A binder for the bacterial transcription factor NusG faces a surface of mixed chemistry, where aliphatic side chains and tyrosine rings lie beside charged groups and glycine-rich backbone. The problem is to cover the nonpolar parts without crowding them or stranding polar atoms. Here the binder is a nanobody, and its complexes with the target, like every binding outcome, are computed rather than measured.

Target: MAHRWYIVHTYSGFEEKVKKALEERIKQFGKEEFFSEILVPTEKVIEIVKGEKRTTSRRFYPGYILVKMELNDETWHLVRNTPKVTGFVGGQKPIPLPEEEAQKIIDRVREGAVKPRPKYQFEPGDRVRVIEGPFANFHGVVDEVKPEKGKVRVLVSIFGRETPVELEFSHITKI

Starting nanobody: DVQLVESGGGLVQPGGSLRLSCAASESISSDQIWAWYRQGPGEQRELVAVILDPGVTFYADSVKGRFTISRDNAKNMVYLLMSNLRPEDTAVYYCNRLENSPWGQGTQVTVSS

A model of the two together, with the target as the first chain:
């Protein structure tokens, strides 16, 4: 039987622990021939926090892992009974992810491991919502980006008036 | 909790097309995986289409090549474009964040000659 990619839901934050636990369980049950790969979709990102550059890892699908496997009753239960797994995407009838689509995710993981990407990519004209600070929940438009300082000037709309406010990247989100 | 409102269903002839919409009460972000499900008369709800991001989608074999899932994060919307509809596509259609939200009421699609 051909191995196919499936998406498995886990508790968020436990993706690496689930991968390790599943690898151990596969060995314990002697089912290595039914599993090819377990992928936690992460990438390295660069961010500026308080003027300092740092590299961190980001899970770009939090709470999900990809498993290339042969699906049958035994392997389904082996995965499902792994601690912190809530189930396959599709439940009792998992839908396999086509190889072409899985390759896009694999390529992103490989590229992110070698060439970290900026965590925040704002441009003038972007519409944003403020998520922290005294202007939380207000909307605005990016006016100027200061990437080396990790800051952005946003024209925040307050009751129909635009107010320029300098905000950290982490305090806004694109809408 | 995210509230989900499905719309766009209706009565259509075999071979017809419909576009379903899903409005989410909270912001949709690129790190969320969204899906459409359907439930036919007397059947269990089944997964139909999944979108991980605009370039990564996949489908149940029964609808592959006929349905297209998409999303517009800025509008908090998820869509399902259905074409070449068949009587067996008759069902109530639901959207969800891979079952991580309370289900909406769904939208009825009926394919009948």
């Amino acid at each position: 039987m051909a191995h196919r990619w499936y998406i498995v839901h886990t508790y968020s934050g436990f993706e690496e622990k689930v991968k390790k636990a599943l690898e151990e369980r596969i060995k314990q049950f002697g089912k290595e021939e039914f599993f090819s790969e377990i992928l936690v979709p992460t990438e390295k990102v660069i961010e500026i926090v308080k003027g300092e550059k740092r590299t961190t890892s980001r899970r770009f699908y939090p709470g999900y892992i990809l498993v290339k496997m042969e699906l049958n009753d035994e392997t389904w239960h082996l995965v499902r009974n792994t601690p912190k797994v809530t189930g396959f995407v599709g439940g009792q009838k998992p839908i396999p992810l086509p190889e072409e689509e899985a390759q896009k995710i694999i390529d992103r993981v490989r590229e992110g491991a070698v060439k970290p990407r900026p965590k925040y990519q704002f441009e003038p004209g972007d519409r944003v919502r403020v998520i922290e600070g005294p202007f939380a929940n207000f909307h605005g438009v990016v006016d100027e980006v200061k990437p080396e300082k990790g800051k952005v000037r946003v024209l925040v709309s307050i009751f129909g008036r635009e107010t320029p406010v300098e905000l950290e990247f982490s305090h806004i989100t694109k809408i | 909790d995210v509230q989900l409102v499905e719309s766009g269903g209706g009565l259509v002839q075999p071979g017809g097309s419909l576009r379903l919409s899903c409005a989410a009460s909270e912001s949709i972000s690129s790190d969320q995986i969204w899906a459409w499900y359907r439930q036919g008369p007397g059947e269990q709800r089944e997964l139909v289409a999944v979108i991980l991001d605009p370039g990564v989608t996949f489908y149940a074999d029964s609808v592959k090549g006929r349905f297209t899932i998409s999303r517009d994060n800025a509008k908090n919307m998820v869509y399902l474009l259905m074409s070449n509809l068949r009587p067996e596509d008759t069902a109530v259609y639901y959207c969800n964040r891979l079952e991580n939200s309370p289900w909406g009421q769904g939208t009825q699609v009926t394919v009948s000659s």

Numbering runs sequentially along each chain, not by an antibody scheme. Replacements are always in the binder, and each variant is built on and compared with the working design, the best so far.

We begin with D31T+V50L+L98F. D31 in CDR1 rests on target P62, V50 in CDR2 grazes target V89, and L98 in CDR3 contacts target Y64 and V89. The model expects binding to fall sharply and finds no reliable pose. Enlarging two side chains near target V89 may overfill that spot.

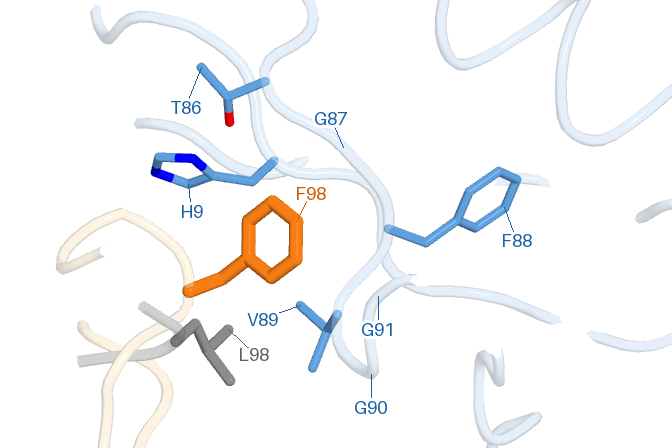
L98F near target H9, F88, V89 and G90, with the old side chain gray, the new one orange and target residues blue. Each close-up shows one of several predicted models, with close polar atoms joined by dashes; the text counts only contacts that most of the models share.

In S29T+G55D+N100D, S29 has no lasting contact, the G55 backbone hydrogen-bonds to target K104, and N100 hydrogen-bonds to target H9 and Y64. The variant is predicted to bind about as tightly as the working design, which stays. T29 remains free and D55 keeps the backbone bond. D100 loses both of its bonds, suggesting they contribute little.

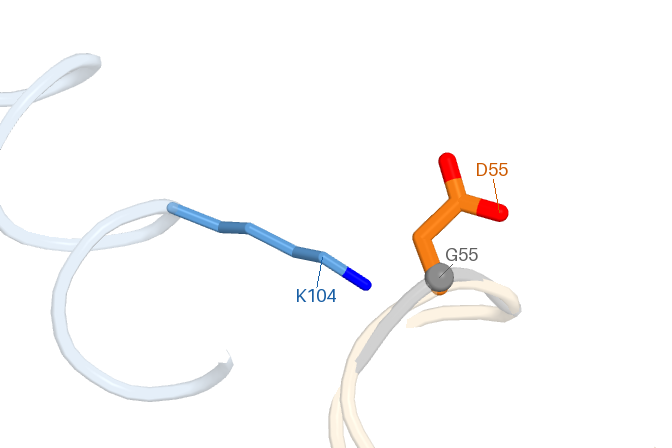
G55D beside target K104.

L98S shrinks the leucine lying against target Y64 and V89. It leaves the nanobody a stronger predicted binder and is carried forward. Serine touches the same two residues, but the pose shifts. A smaller side chain probably lets the surfaces settle together more comfortably.

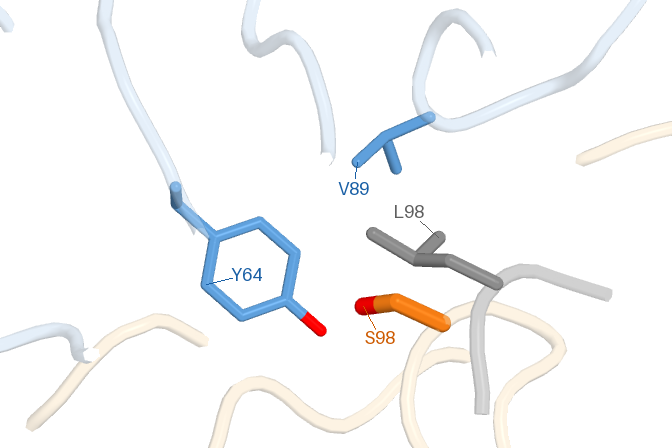
L98S with target Y64 and V89.

L52Y+V56I+Y59R alters CDR2, where L52 sits against target I7 and Y61, V56 against target K104 and I105, and Y59 brushes target I95. In the model it behaves as a severely compromised binder. Y52 additionally reaches target L97 and I105, I56 trades target I105 for E101, and R59 stays marginal. The pose moves, costing the G55 bond and the S98 contact with target Y64. The larger ring may wedge the loop out of place.

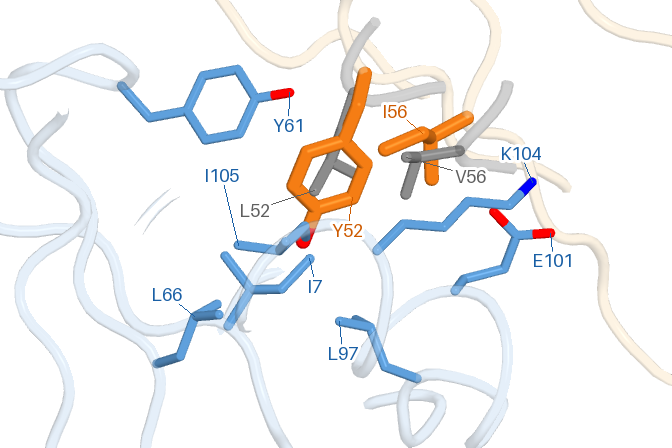
L52Y and V56I among target I7, Y61, L97, E101, K104 and I105.

Next comes S29Y+D31G+V56I. S29 is free, D31 started out on target P62, and V56 lies on the helix carrying target K104 and I105. The combination helps predicted binding and becomes the working design. In a shifted pose, Y29 covers target P124, G125 and V141, G31 makes only glancing contacts, and I56 adds target E101. Binder S27 and S30 gain hydrogen bonds to target E162 and D143, respectively. CDR1's new foothold is a plausible cause, though no single replacement can be credited.

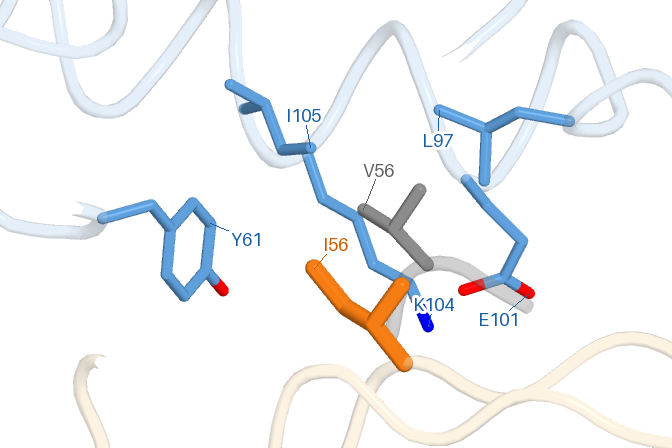
V56I near target Y61, L97, E101, K104 and I105.

I33V+L52I+G55T involves I33, on target I7 and Y64; L52, on target I7 and Y61; and G55, now without a steady partner. Binding is expected to fall. V33 loses target I7, while I52 keeps both neighbors. T55 makes a backbone bond to target K104, but I56 loses touch with that lysine. Thinner nonpolar packing may be responsible.

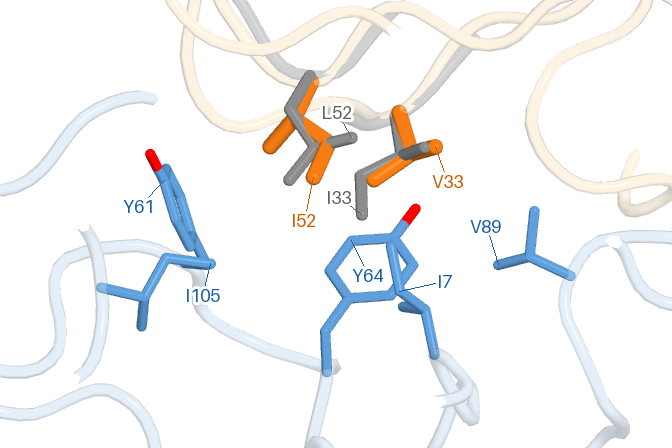
L52I and I33V near target I7, Y61, Y64, V89 and I105.

G55A+Y59K changes the unengaged glycine and the tyrosine skimming target I95. Its computed affinity roughly matches the working design's, and it is not kept. A55 bonds to target K104 through its backbone and K59 still only skims target I95, so both side chains seem peripheral.

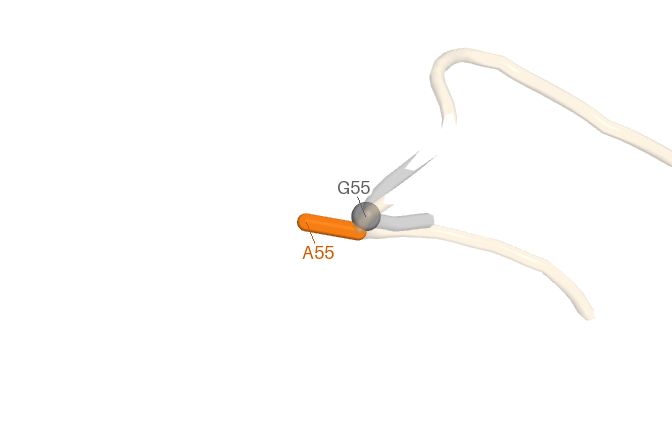
G55A, with no target residue close enough to be drawn.

In V50K+N100L, V50 now packs against target V89, while N100 has no stable contact. The pair leaves a far weaker predicted binder, with no dependable pose. Burying lysine's charge against a valine is the likeliest difficulty.

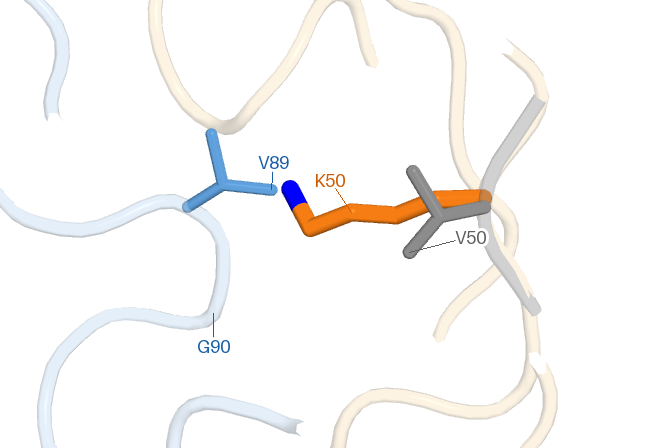
V50K near target V89 and G90, with the variant laid onto the earlier design's pose.

E99N+N100R replaces that idle asparagine along with E99, which lies on target G90 and G91 and hydrogen-bonds to their backbone. It behaves as an equivalent binder in the model and is set aside. N99 barely reaches the glycines, but R100 packs and hydrogen-bonds with target H9, and binder Y37 bonds to the target G90 backbone. Gains and losses may cancel.

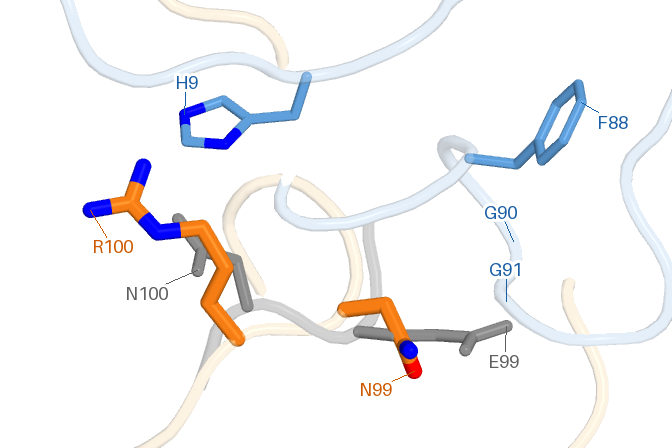
E99N and N100R near target H9, F88, G90 and G91.

Y29I+N100D removes the ring covering target P124, G125 and V141 and again changes the free N100. This hurts predicted binding. The pose shifts, I29 only grazes target R129 and T173, and the S27 and S30 bonds to target E162 and D143 disappear. D100 remains unengaged. Isoleucine probably cannot anchor CDR1 as a flat ring does.

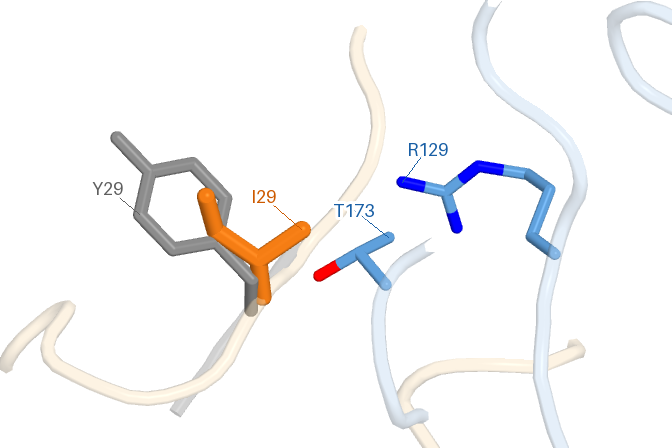
Y29I near target R129 and T173, with the old binder laid onto the new pose.

Y29L+L52R+G55D changes the same ring, the leucine on target I7 and Y61, and the unengaged G55. The model expects binding to drop steeply and cannot place the variant with confidence. Losing the ring and pushing a charge into a nonpolar patch could each contribute.

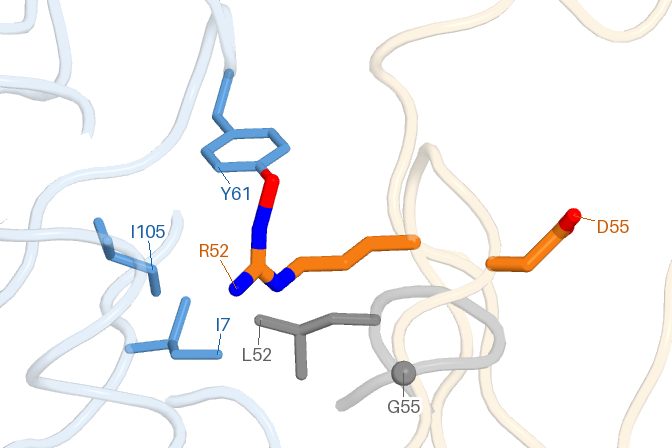
L52R and G55D near target I7, Y61 and I105.

G55D+S98L+N100D alters three residues that currently lack steady contacts. The result is a looser predicted binder. D55 makes the backbone bond to target K104, and D100 brushes target H9. L98 meets target Y64 and V89, but binder I33, V50 and E99 lose packing on target I7, V89 and G90, respectively. Since both aspartates were tolerated earlier, leucine's bulk is the likelier cause.

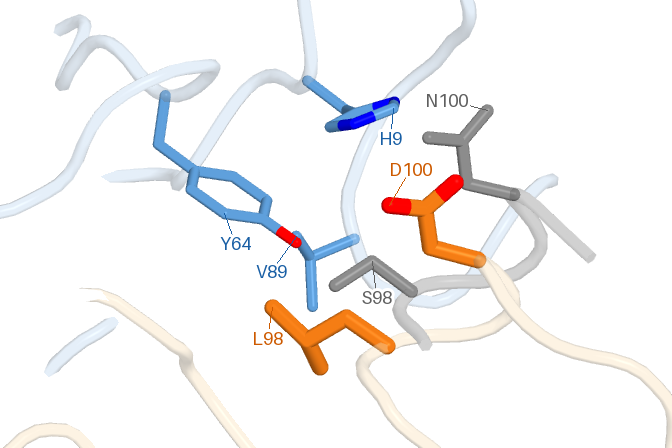
S98L and N100D near target H9, Y64 and V89.

N100G strips away the uncommitted asparagine side chain. It leaves an about equally good predicted binder, and the working design stands. G100 has no steady contact either, so asparagine appears dispensable. Some CDR1 contacts fade, including Y29 on target P124 and G125, without evident cost.

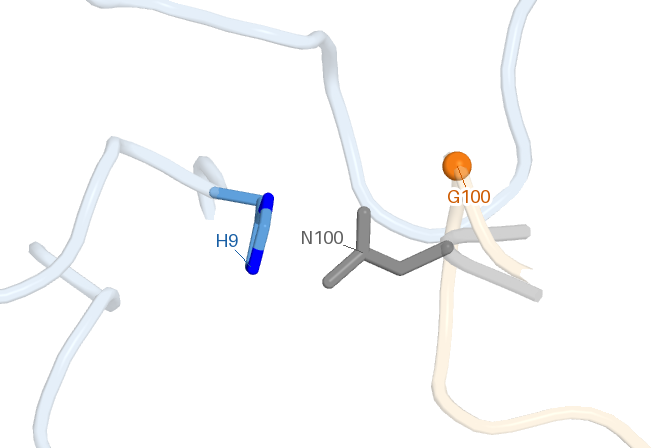
N100G near target H9.

L52F+D53E enlarges the leucine on target I7 and Y61 and the aspartate just touching target Y61. It behaves as a compromised binder in the model. F52 adds target I105 and E53 hydrogen-bonds to target Y61, yet binder I33 and V50 lose target I7 and V89. As with tyrosine here, a ring may prop the surfaces apart.

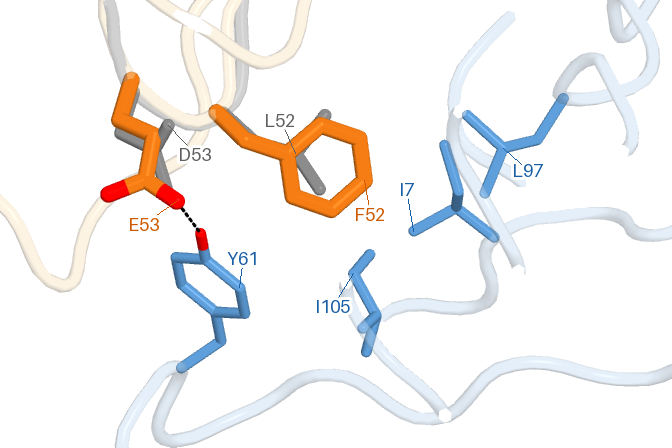
L52F and D53E near target I7, Y61, L97 and I105.

In F58A+N100L, F58 spreads over target I7, I95, P96, L97 and P98, while N100 is free. The pair helps predicted binding and becomes the working design. A58 keeps only target L97, but L100 packs on target H9, binder A60 on target I95, and D53 on target Y61. I33, V50 and E99 each lose a contact. Removing the ring may allow a closer approach, or leucine may suit the histidine's face; the contacts do not settle which.

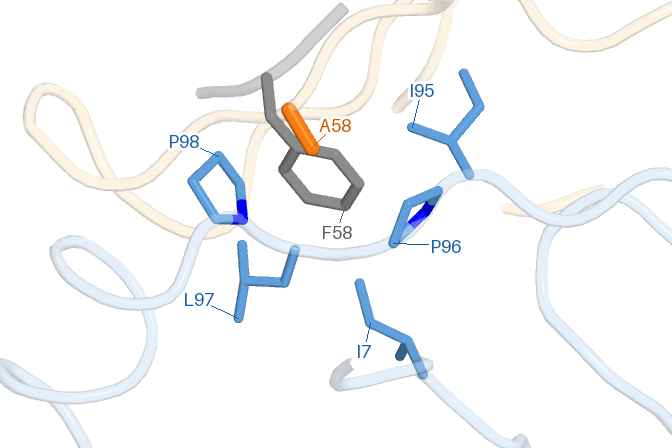
F58A with target I7, I95, P96, L97 and P98.

D53P replaces an aspartate that now both packs and hydrogen-bonds with target Y61. Binding is expected to fall. P53 keeps the packing and bonds through its backbone, but the pose shifts and G55 loses its bond to target K104. Proline's rigidity probably distorts the CDR2 turn.

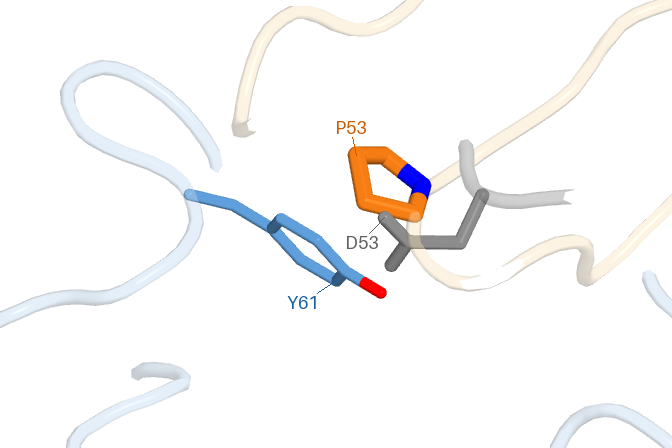
D53P beside target Y61.

The best design overall carries S29Y+D31G+V56I+F58A+L98S+N100L. It is predicted to bind far better than the start, with a confidently modeled interface.

Final nanobody: DVQLVESGGGLVQPGGSLRLSCAASESIYSGQIWAWYRQGPGEQRELVAVILDPGITAYADSVKGRFTISRDNAKNMVYLLMSNLRPEDTAVYYCNRSELSPWGQGTQVTVSS

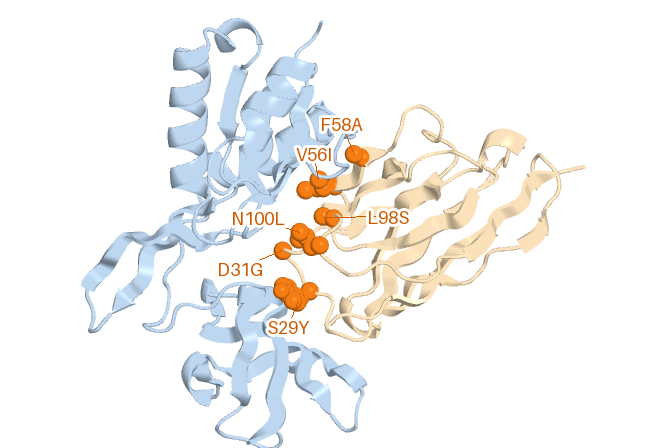
The whole final complex, with the target pale blue, the binder pale orange and side chains that differ from the start as orange spheres.

The predictions favor medium-sized aliphatic side chains at the center: binder I33 on target Y64, L47 on target V89, G90 and I95, L52 on target I7 and Y61, and I56 on target K104 and I105. They favor small serine at 98, beside target Y64 and V89, and aspartate over proline at 53, against target Y61. In CDR1 they favor tyrosine at 29 on target P124, G125 and V141, with S27 and S30 hydrogen-bonding to target E162 and D143. A58 and L100 are favored as a pair, although binder positions 55 and 100 accept varied side chains.

What to avoid is less certain, because most replacements came in groups. Variants with bulk at binder position 98, a ring at 52, a positive charge at 50 or 52, or an aliphatic residue in place of Y29 are all predicted to bind more weakly. In these models, a side chain that fits matters more than one that touches many residues.